Client: The target is a 4Fe-4S ferredoxin from Acetobacterium, and the site mixes greasy side chains with charges, amides and exposed backbone. How does a nanobody cover the nonpolar parts while satisfying the polar ones?

Target sequence: MAKQWYPVIDYGTCISCGSCTEKCTHGVYDKEKAPSALVVYPDGCVDHCHGCGNLCPSGSITYSGDDTDWVPPNR

Starting nanobody: QVQLVESGGGLVQAGGSLRLSCAASGRTSDIDWNGWFRQAPGKERDIVAAIFISLGRTYYADSVKGRFTISRDNAKNTVYLQMNSLKPEDTAVYYCNAGYEDYDYYDYEVSWGQGTQVTVSS

Predicted starting complex, target first:
Amino acid sequence: MAKQWYPVIDYGTCISCGSCTEKCTHGVYDKEKAPSALVVYPDGCVDHCHGCGNLCPSGSITYSGDDTDWVPPNR
Amino acid sequence: QVQLVESGGGLVQAGGSLRLSCAASGRTSDIDWNGWFRQAPGKERDIVAAIFISLGRTYYADSVKGRFTISRDNAKNTVYLQMNSLKPEDTAVYYCNAGYEDYDYYDYEVSWGQGTQVTVSS
Repeated sequence: MAKQWYPVIDYGTCISCGSCTEKCTHGVYDKEKAPSALVVYPDGCVDHCHGCGNLCPSGSITYSGDDTDWVPPNR
Repeated sequence: QVQLVESGGGLVQAGGSLRLSCAASGRTSDIDWNGWFRQAPGKERDIVAAIFISLGRTYYADSVKGRFTISRDNAKNTVYLQMNSLKPEDTAVYYCNAGYEDYDYYDYEVSWGQGTQVTVSS
């Protein structure tokens, strides 16, 4: 359970744009809470996917279990 | 790939105005959002404004709300930052960027311009 891959949102830097929720096709975010970034289905996240993190304009998304050297690109 | 070129920076007195431009070329139809960031000496790069094309939304940092306006001319693939009521605290290198889908798949990328200097004297 602790090794599951899912996005982690820094709400202190999040600008509430809704991009992550709009573009995720795996149901990870609650579309009814957009533009708030609410993870409701972490099990839907594809292992080692960085899609929403790459897209995030404020660099506010990291990933649980990430052992790679990836960092948010928009900082 | 998307390439970005900024223009419009310069030296201006406090209270003045500047308009920055960021012309995009390449696969511009895949752009999801455009942003303006700035970096003052000794500080981290901070988001200033963003425009979200399909969502139809804009964002402004609290420090620039009411003074700066982001806009986009879709026909020219150019995003603008109109900066009014400039303050010495706005002095920074301003970068435009764009977030877009990779042509072939779900991989998202960001491109950055080289930056344009804005200096606001008191």

Consultant: We can compare mutants, though all structures and binding effects here are computed by a model, with nothing measured. Numbering is sequential along each chain, without an antibody scheme.

Client: What does Y59L do in the binder's CDR2?

Consultant: It is predicted to be severely damaging. Tyr59 rests against target Ile15, and with leucine the model finds no reliable binding arrangement. Hydrophobicity alone seems insufficient here.

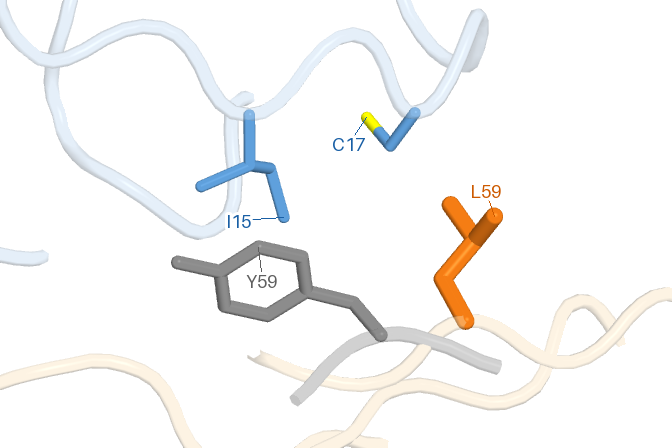
Y59L near target Ile15 and Cys17, with the old side chain gray, the new one orange and target residues blue. Dashes in these pictures mark polar contacts in a single prediction; the discussion ignores those that don't recur across predictions.

Client: And Y59T with D107Y in CDR3?

Consultant: Another large predicted loss. Tyr59 originally meets target Ile15 and Asp107 grazes target Asn54, but the mutant cannot be placed with confidence. Losing the ring at 59 is a plausible cause, though either replacement could contribute.

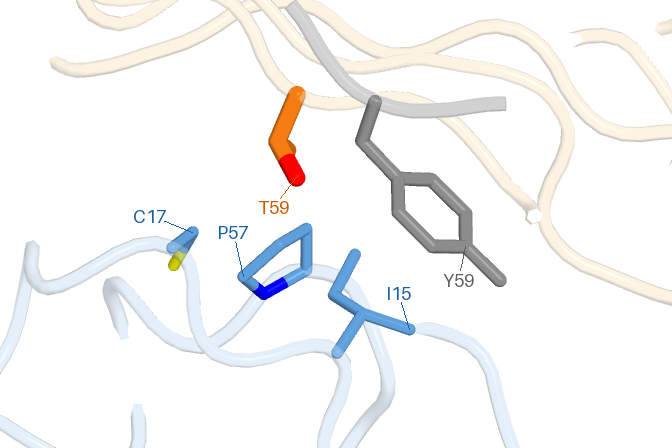
Y59T near target Ile15, Cys17 and Pro57.

Client: What about Y108H in CDR3?

Consultant: That is predicted to be advantageous and becomes the current lead. Tyr108 lies against target Lys23, Gly51 and Leu55, with a backbone hydrogen bond to Asn54; histidine only packs against Asn54. However, the binder shifts, giving up some other contacts while its Ile47 reaches target Ile15 and its Asn97 hydrogen-bonds to target Asn74. The benefit may come from that repositioning.

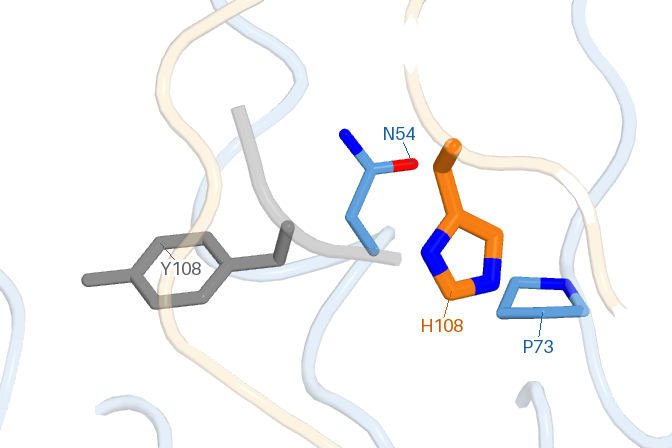
Y108H near target Asn54 and Pro73, with the old binder overlaid on the new pose.

Client: Suppose we combine D32E in CDR1 with D107N.

Consultant: The pair is predicted to be tolerated, with no real change, so the current lead stays. Glu32 keeps the aspartate's salt bridge to target Lys23 and its contact with Leu55, suggesting that either acid serves. Asn107 merely brushes target Asn54, where Asp107 has no stable contact.

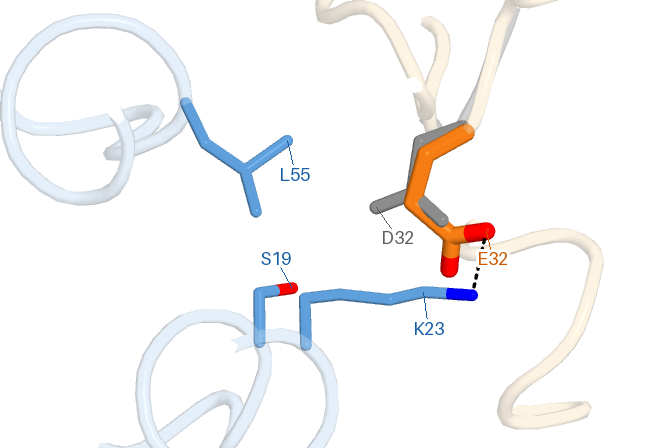
D32E near target Ser19, Lys23 and Leu55.

Client: How about G99V and H108Y, both in CDR3?

Consultant: A predicted gain, and both carry forward. Gly99 hardly reaches target Leu55, whereas valine supplies a nonpolar surface against it. The binder shifts again, and Tyr108 contacts target Gly51, Asn54 and Leu55, recovering its backbone hydrogen bond. Because this mutant differs from the start only by G99V, valine accounts for the improvement over that design.

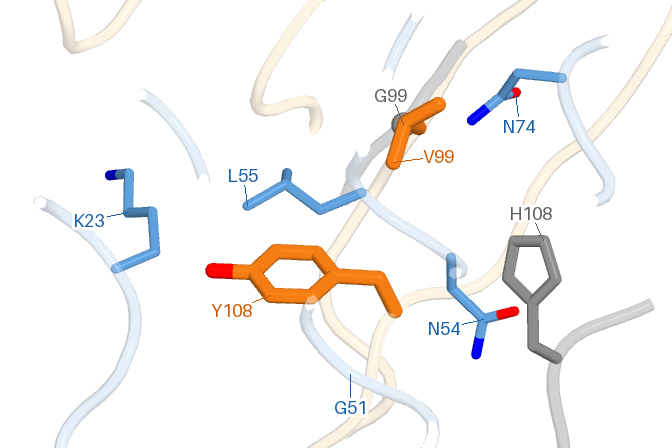
H108Y and G99V near target Gly51, Asn54 and Leu55, with the old binder overlaid on the new pose.

Client: What happens with N97I, at the base of CDR3?

Consultant: The predicted loss is large. Isoleucine touches target Asn74 but cannot reproduce Asn97's hydrogen bond to it. The binder's framework Trp112 also loses its packing against Asn74 and its hydrogen bond to the backbone of target Pro73.

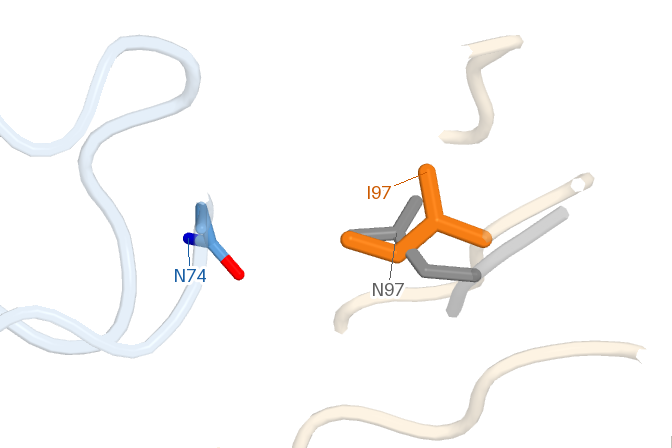
N97I beside target Asn74.

Client: And N97T?

Consultant: It too is predicted to be damaging, though less severely. Threonine makes no lasting target contact, and the Trp112 hydrogen bond again disappears. Reaching target Asn74 seems to require the length and geometry of the amide, beyond simple polarity.

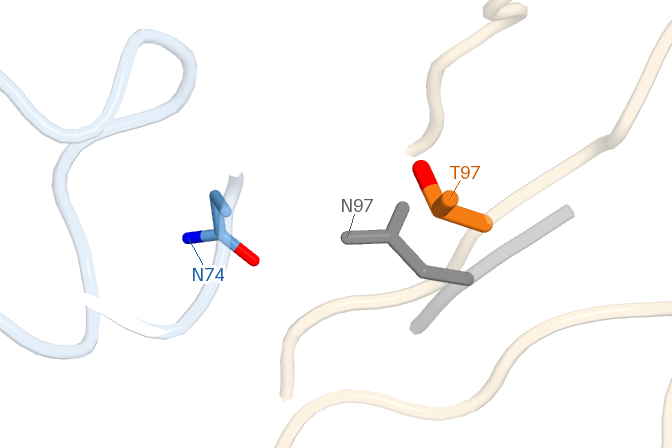
N97T beside target Asn74.

Client: How does V110Y fare in CDR3?

Consultant: It brings a predicted loss. Valine sits against target Pro73 and Asn74; tyrosine keeps those contacts and adds hydrogen bonds to Asn74 and the backbone of Asn54 and Cys56. But binder Trp112 loses its hold on Pro73 and Asn74, and binder Arg45 its hydrogen bond to the backbone of target Arg75. The bulky ring may displace its neighbours.

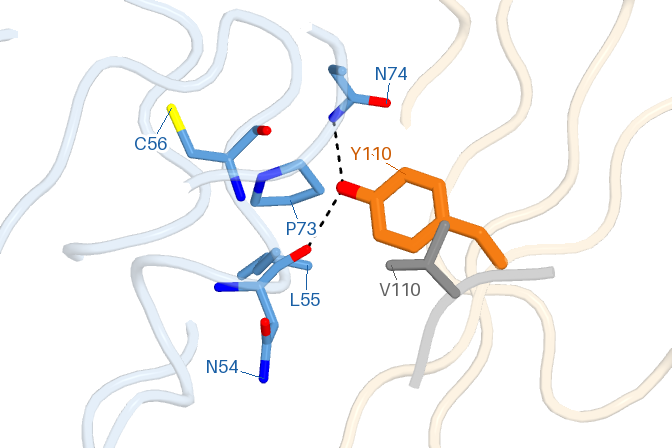
V110Y among target Asn54, Cys56, Pro73 and Asn74.

Client: What of D107N together with V110T?

Consultant: This mutant is predicted to be advantageous and is now the current lead. Position 107 hydrogen-bonds to target Asn54 as either acid or amide. Threonine, about valine's size, gives up target Pro73 but gains a hydrogen bond to Asn74, while binder Arg45 loses target Arg75. The new hydroxyl is an attractive explanation, although this comparison cannot separate the replacements.

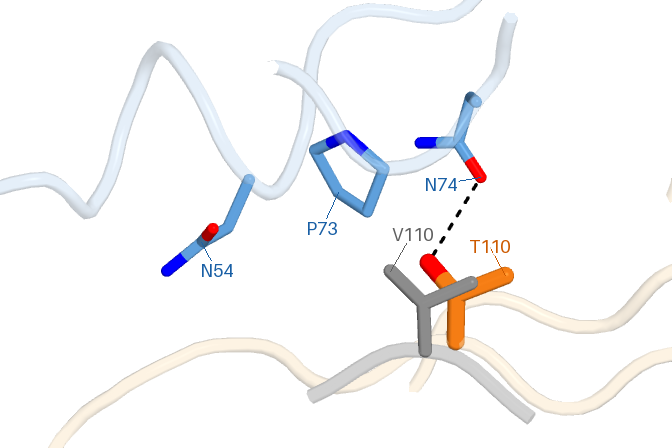
V110T near target Asn54, Pro73 and Asn74.

Client: Does E109R in CDR3 matter?

Consultant: It gives a predicted gain and is kept. Neither glutamate nor arginine steadily touches the target. Elsewhere, binder Arg45 returns to target Arg75, and Thr110 keeps its hydrogen bond to Asn74 with less packing. Reversing a charge in this acidic loop may act indirectly, but the contacts do not explain the result.

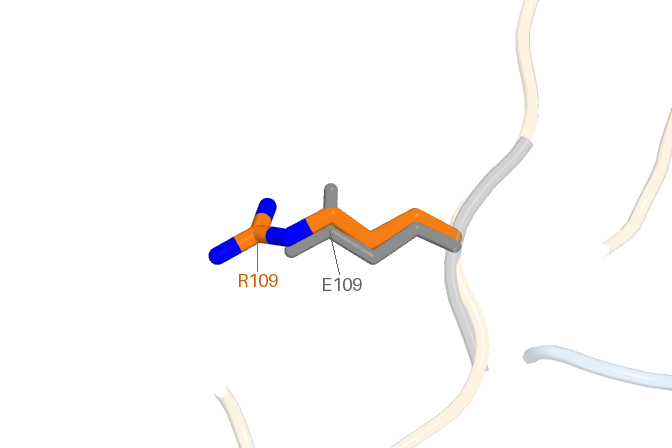
E109R, with no target residue close enough to be drawn.

Client: Consider W33N in CDR1 with L55N in CDR2.

Consultant: Together they are predicted to be very damaging. Trp33 spans target Leu55, Pro57 and Asn74 and hydrogen-bonds to the Leu55 backbone; asparagine only skims Leu55 and Pro57. The binder's own Leu55 rests on target Ser19 and Glu22, and its replacement loses both. Each change removes nonpolar surface, so the blame may be shared.

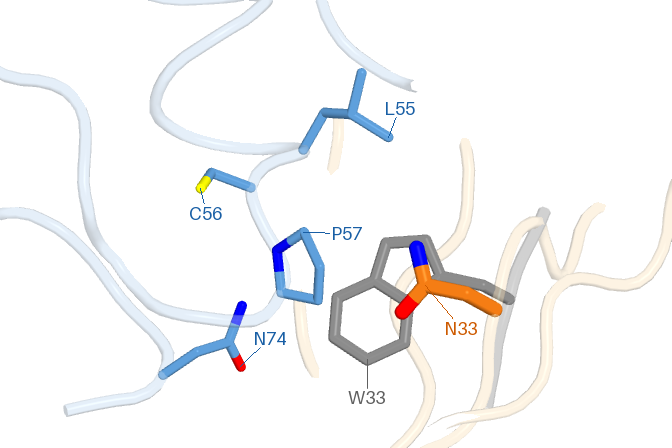
W33N near target Leu55, Cys56, Pro57 and Asn74.

Client: What does T110W do?

Consultant: The model predicts a loss. Tryptophan trades threonine's hydrogen bond to target Asn74 for one to the Asn54 backbone, and lies against Pro57, Pro73 and Asn74. Meanwhile binder Trp33 loses its packing on target Leu55 and Asn74. As with tyrosine, a large ring here appears to compete with existing contacts.

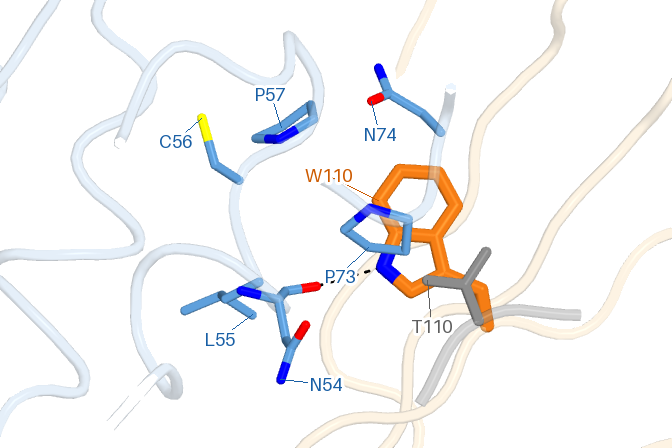
T110W among target Asn54, Pro57, Pro73 and Asn74.

Client: And T110V?

Consultant: Restoring valine is predicted to be damaging, despite added contacts from binder Arg45 and Tyr108. Valine touches target Pro73 and Asn74 but cannot hydrogen-bond through its side chain. This isolates the advantage of threonine, which probably lies in its hydroxyl.

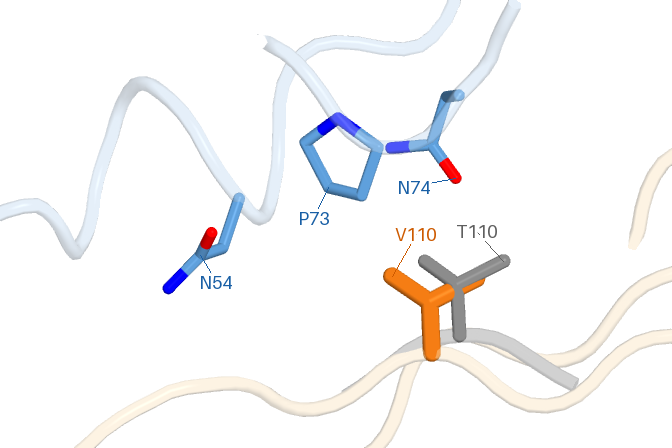
T110V near target Asn54, Pro73 and Asn74.

Client: What about F52Y and Y59F in CDR2?

Consultant: A large loss is predicted. Phe52 sits on target Cys17 and Pro57, whereas Tyr52 moves to Ser19 and Glu22, hydrogen-bonding to the latter. Phe59 still meets target Ile15, and binder Asn107 loses its bond to Asn54. The added hydroxyl may draw the ring at 52 off its nonpolar seat, but neither replacement is isolated.

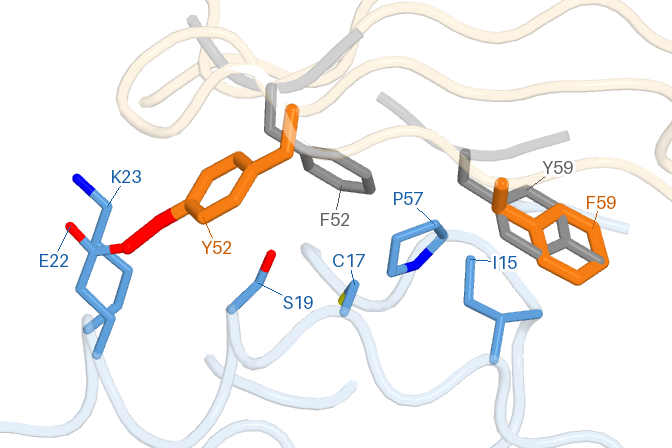
F52Y and Y59F near target Ile15, Cys17, Glu22 and Pro57.

Client: How do D32N and Y59P fare?

Consultant: They are predicted to be strongly damaging. Asn32 stays against target Leu55 but, being neutral, forfeits the salt bridge to Lys23, and binder Ser54 loses its hydrogen bond to that lysine. Pro59 touches target Ile15 and Cys17, yet proline could distort the binder's strand. Either change might be responsible.

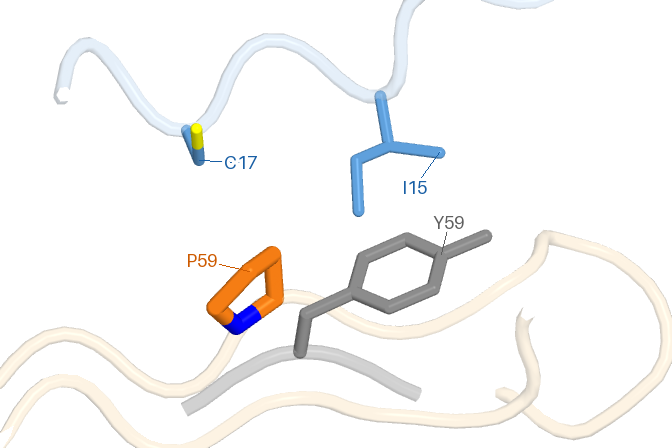
Y59P near target Ile15 and Cys17.

Client: And W33I?

Consultant: That is a predicted loss. Isoleucine preserves the packing against target Leu55 and Pro57, but lacks tryptophan's contact with Asn74 and its hydrogen bond to the Leu55 backbone. The indole's breadth and NH donor both seem useful.

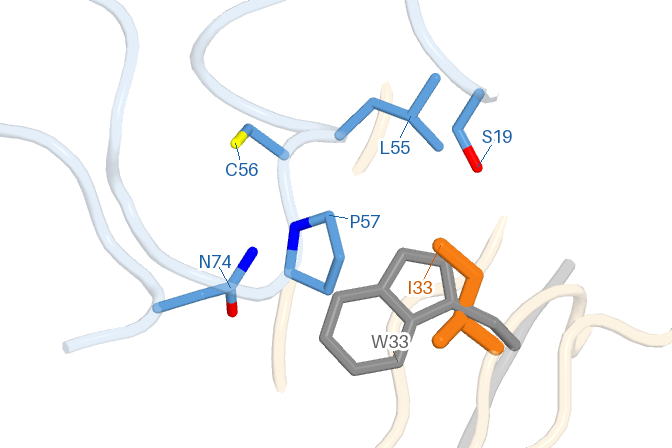
W33I near target Leu55, Pro57 and Asn74.

Client: Which design comes out best overall?

Consultant: The current lead, carrying G99V, D107N, E109R and V110T, with Tyr108 restored. It is predicted to bind far better than the start, and its interface is modelled with confidence.

Final nanobody: QVQLVESGGGLVQAGGSLRLSCAASGRTSDIDWNGWFRQAPGKERDIVAAIFISLGRTYYADSVKGRFTISRDNAKNTVYLQMNSLKPEDTAVYYCNAVYEDYDYYNYRTSWGQGTQVTVSS

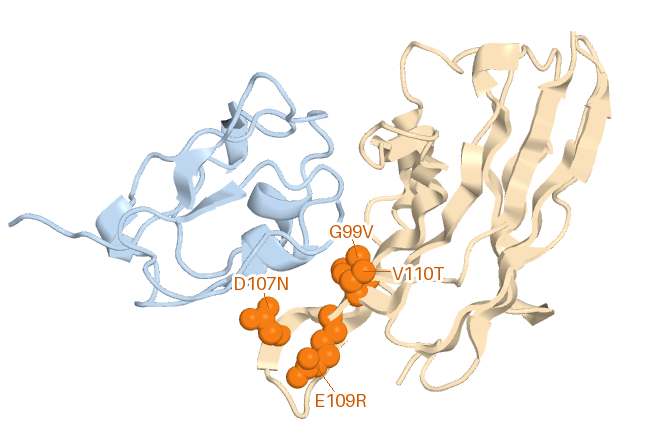
The final complex, with the target pale blue, the binder pale orange and side chains that differ from the start as orange spheres.

Client: So what does this target want from a binder?

Consultant: The predictions favor nonpolar cover for target Leu55, Pro57, Cys17 and Ile15, supplied by binder Trp33, Val99, Phe52 and Tyr59, with Tyr108 also against Leu55. Around that, they favor well-fitted polar partners: Asn97 and Thr110 for target Asn74, a hydrogen-bonding side chain at 107 for Asn54, and probably an acid at 32 for Lys23. Arginine is preferred over glutamate at 109, for unclear reasons.

They disfavor shrinking Trp33, exchanging Asn97 for isoleucine or threonine, and putting large rings at 110. Every mutant lacking Tyr59 also fares badly, although most carry another replacement. Above all, they discourage adding contacts at one position at the expense of those its neighbours already make.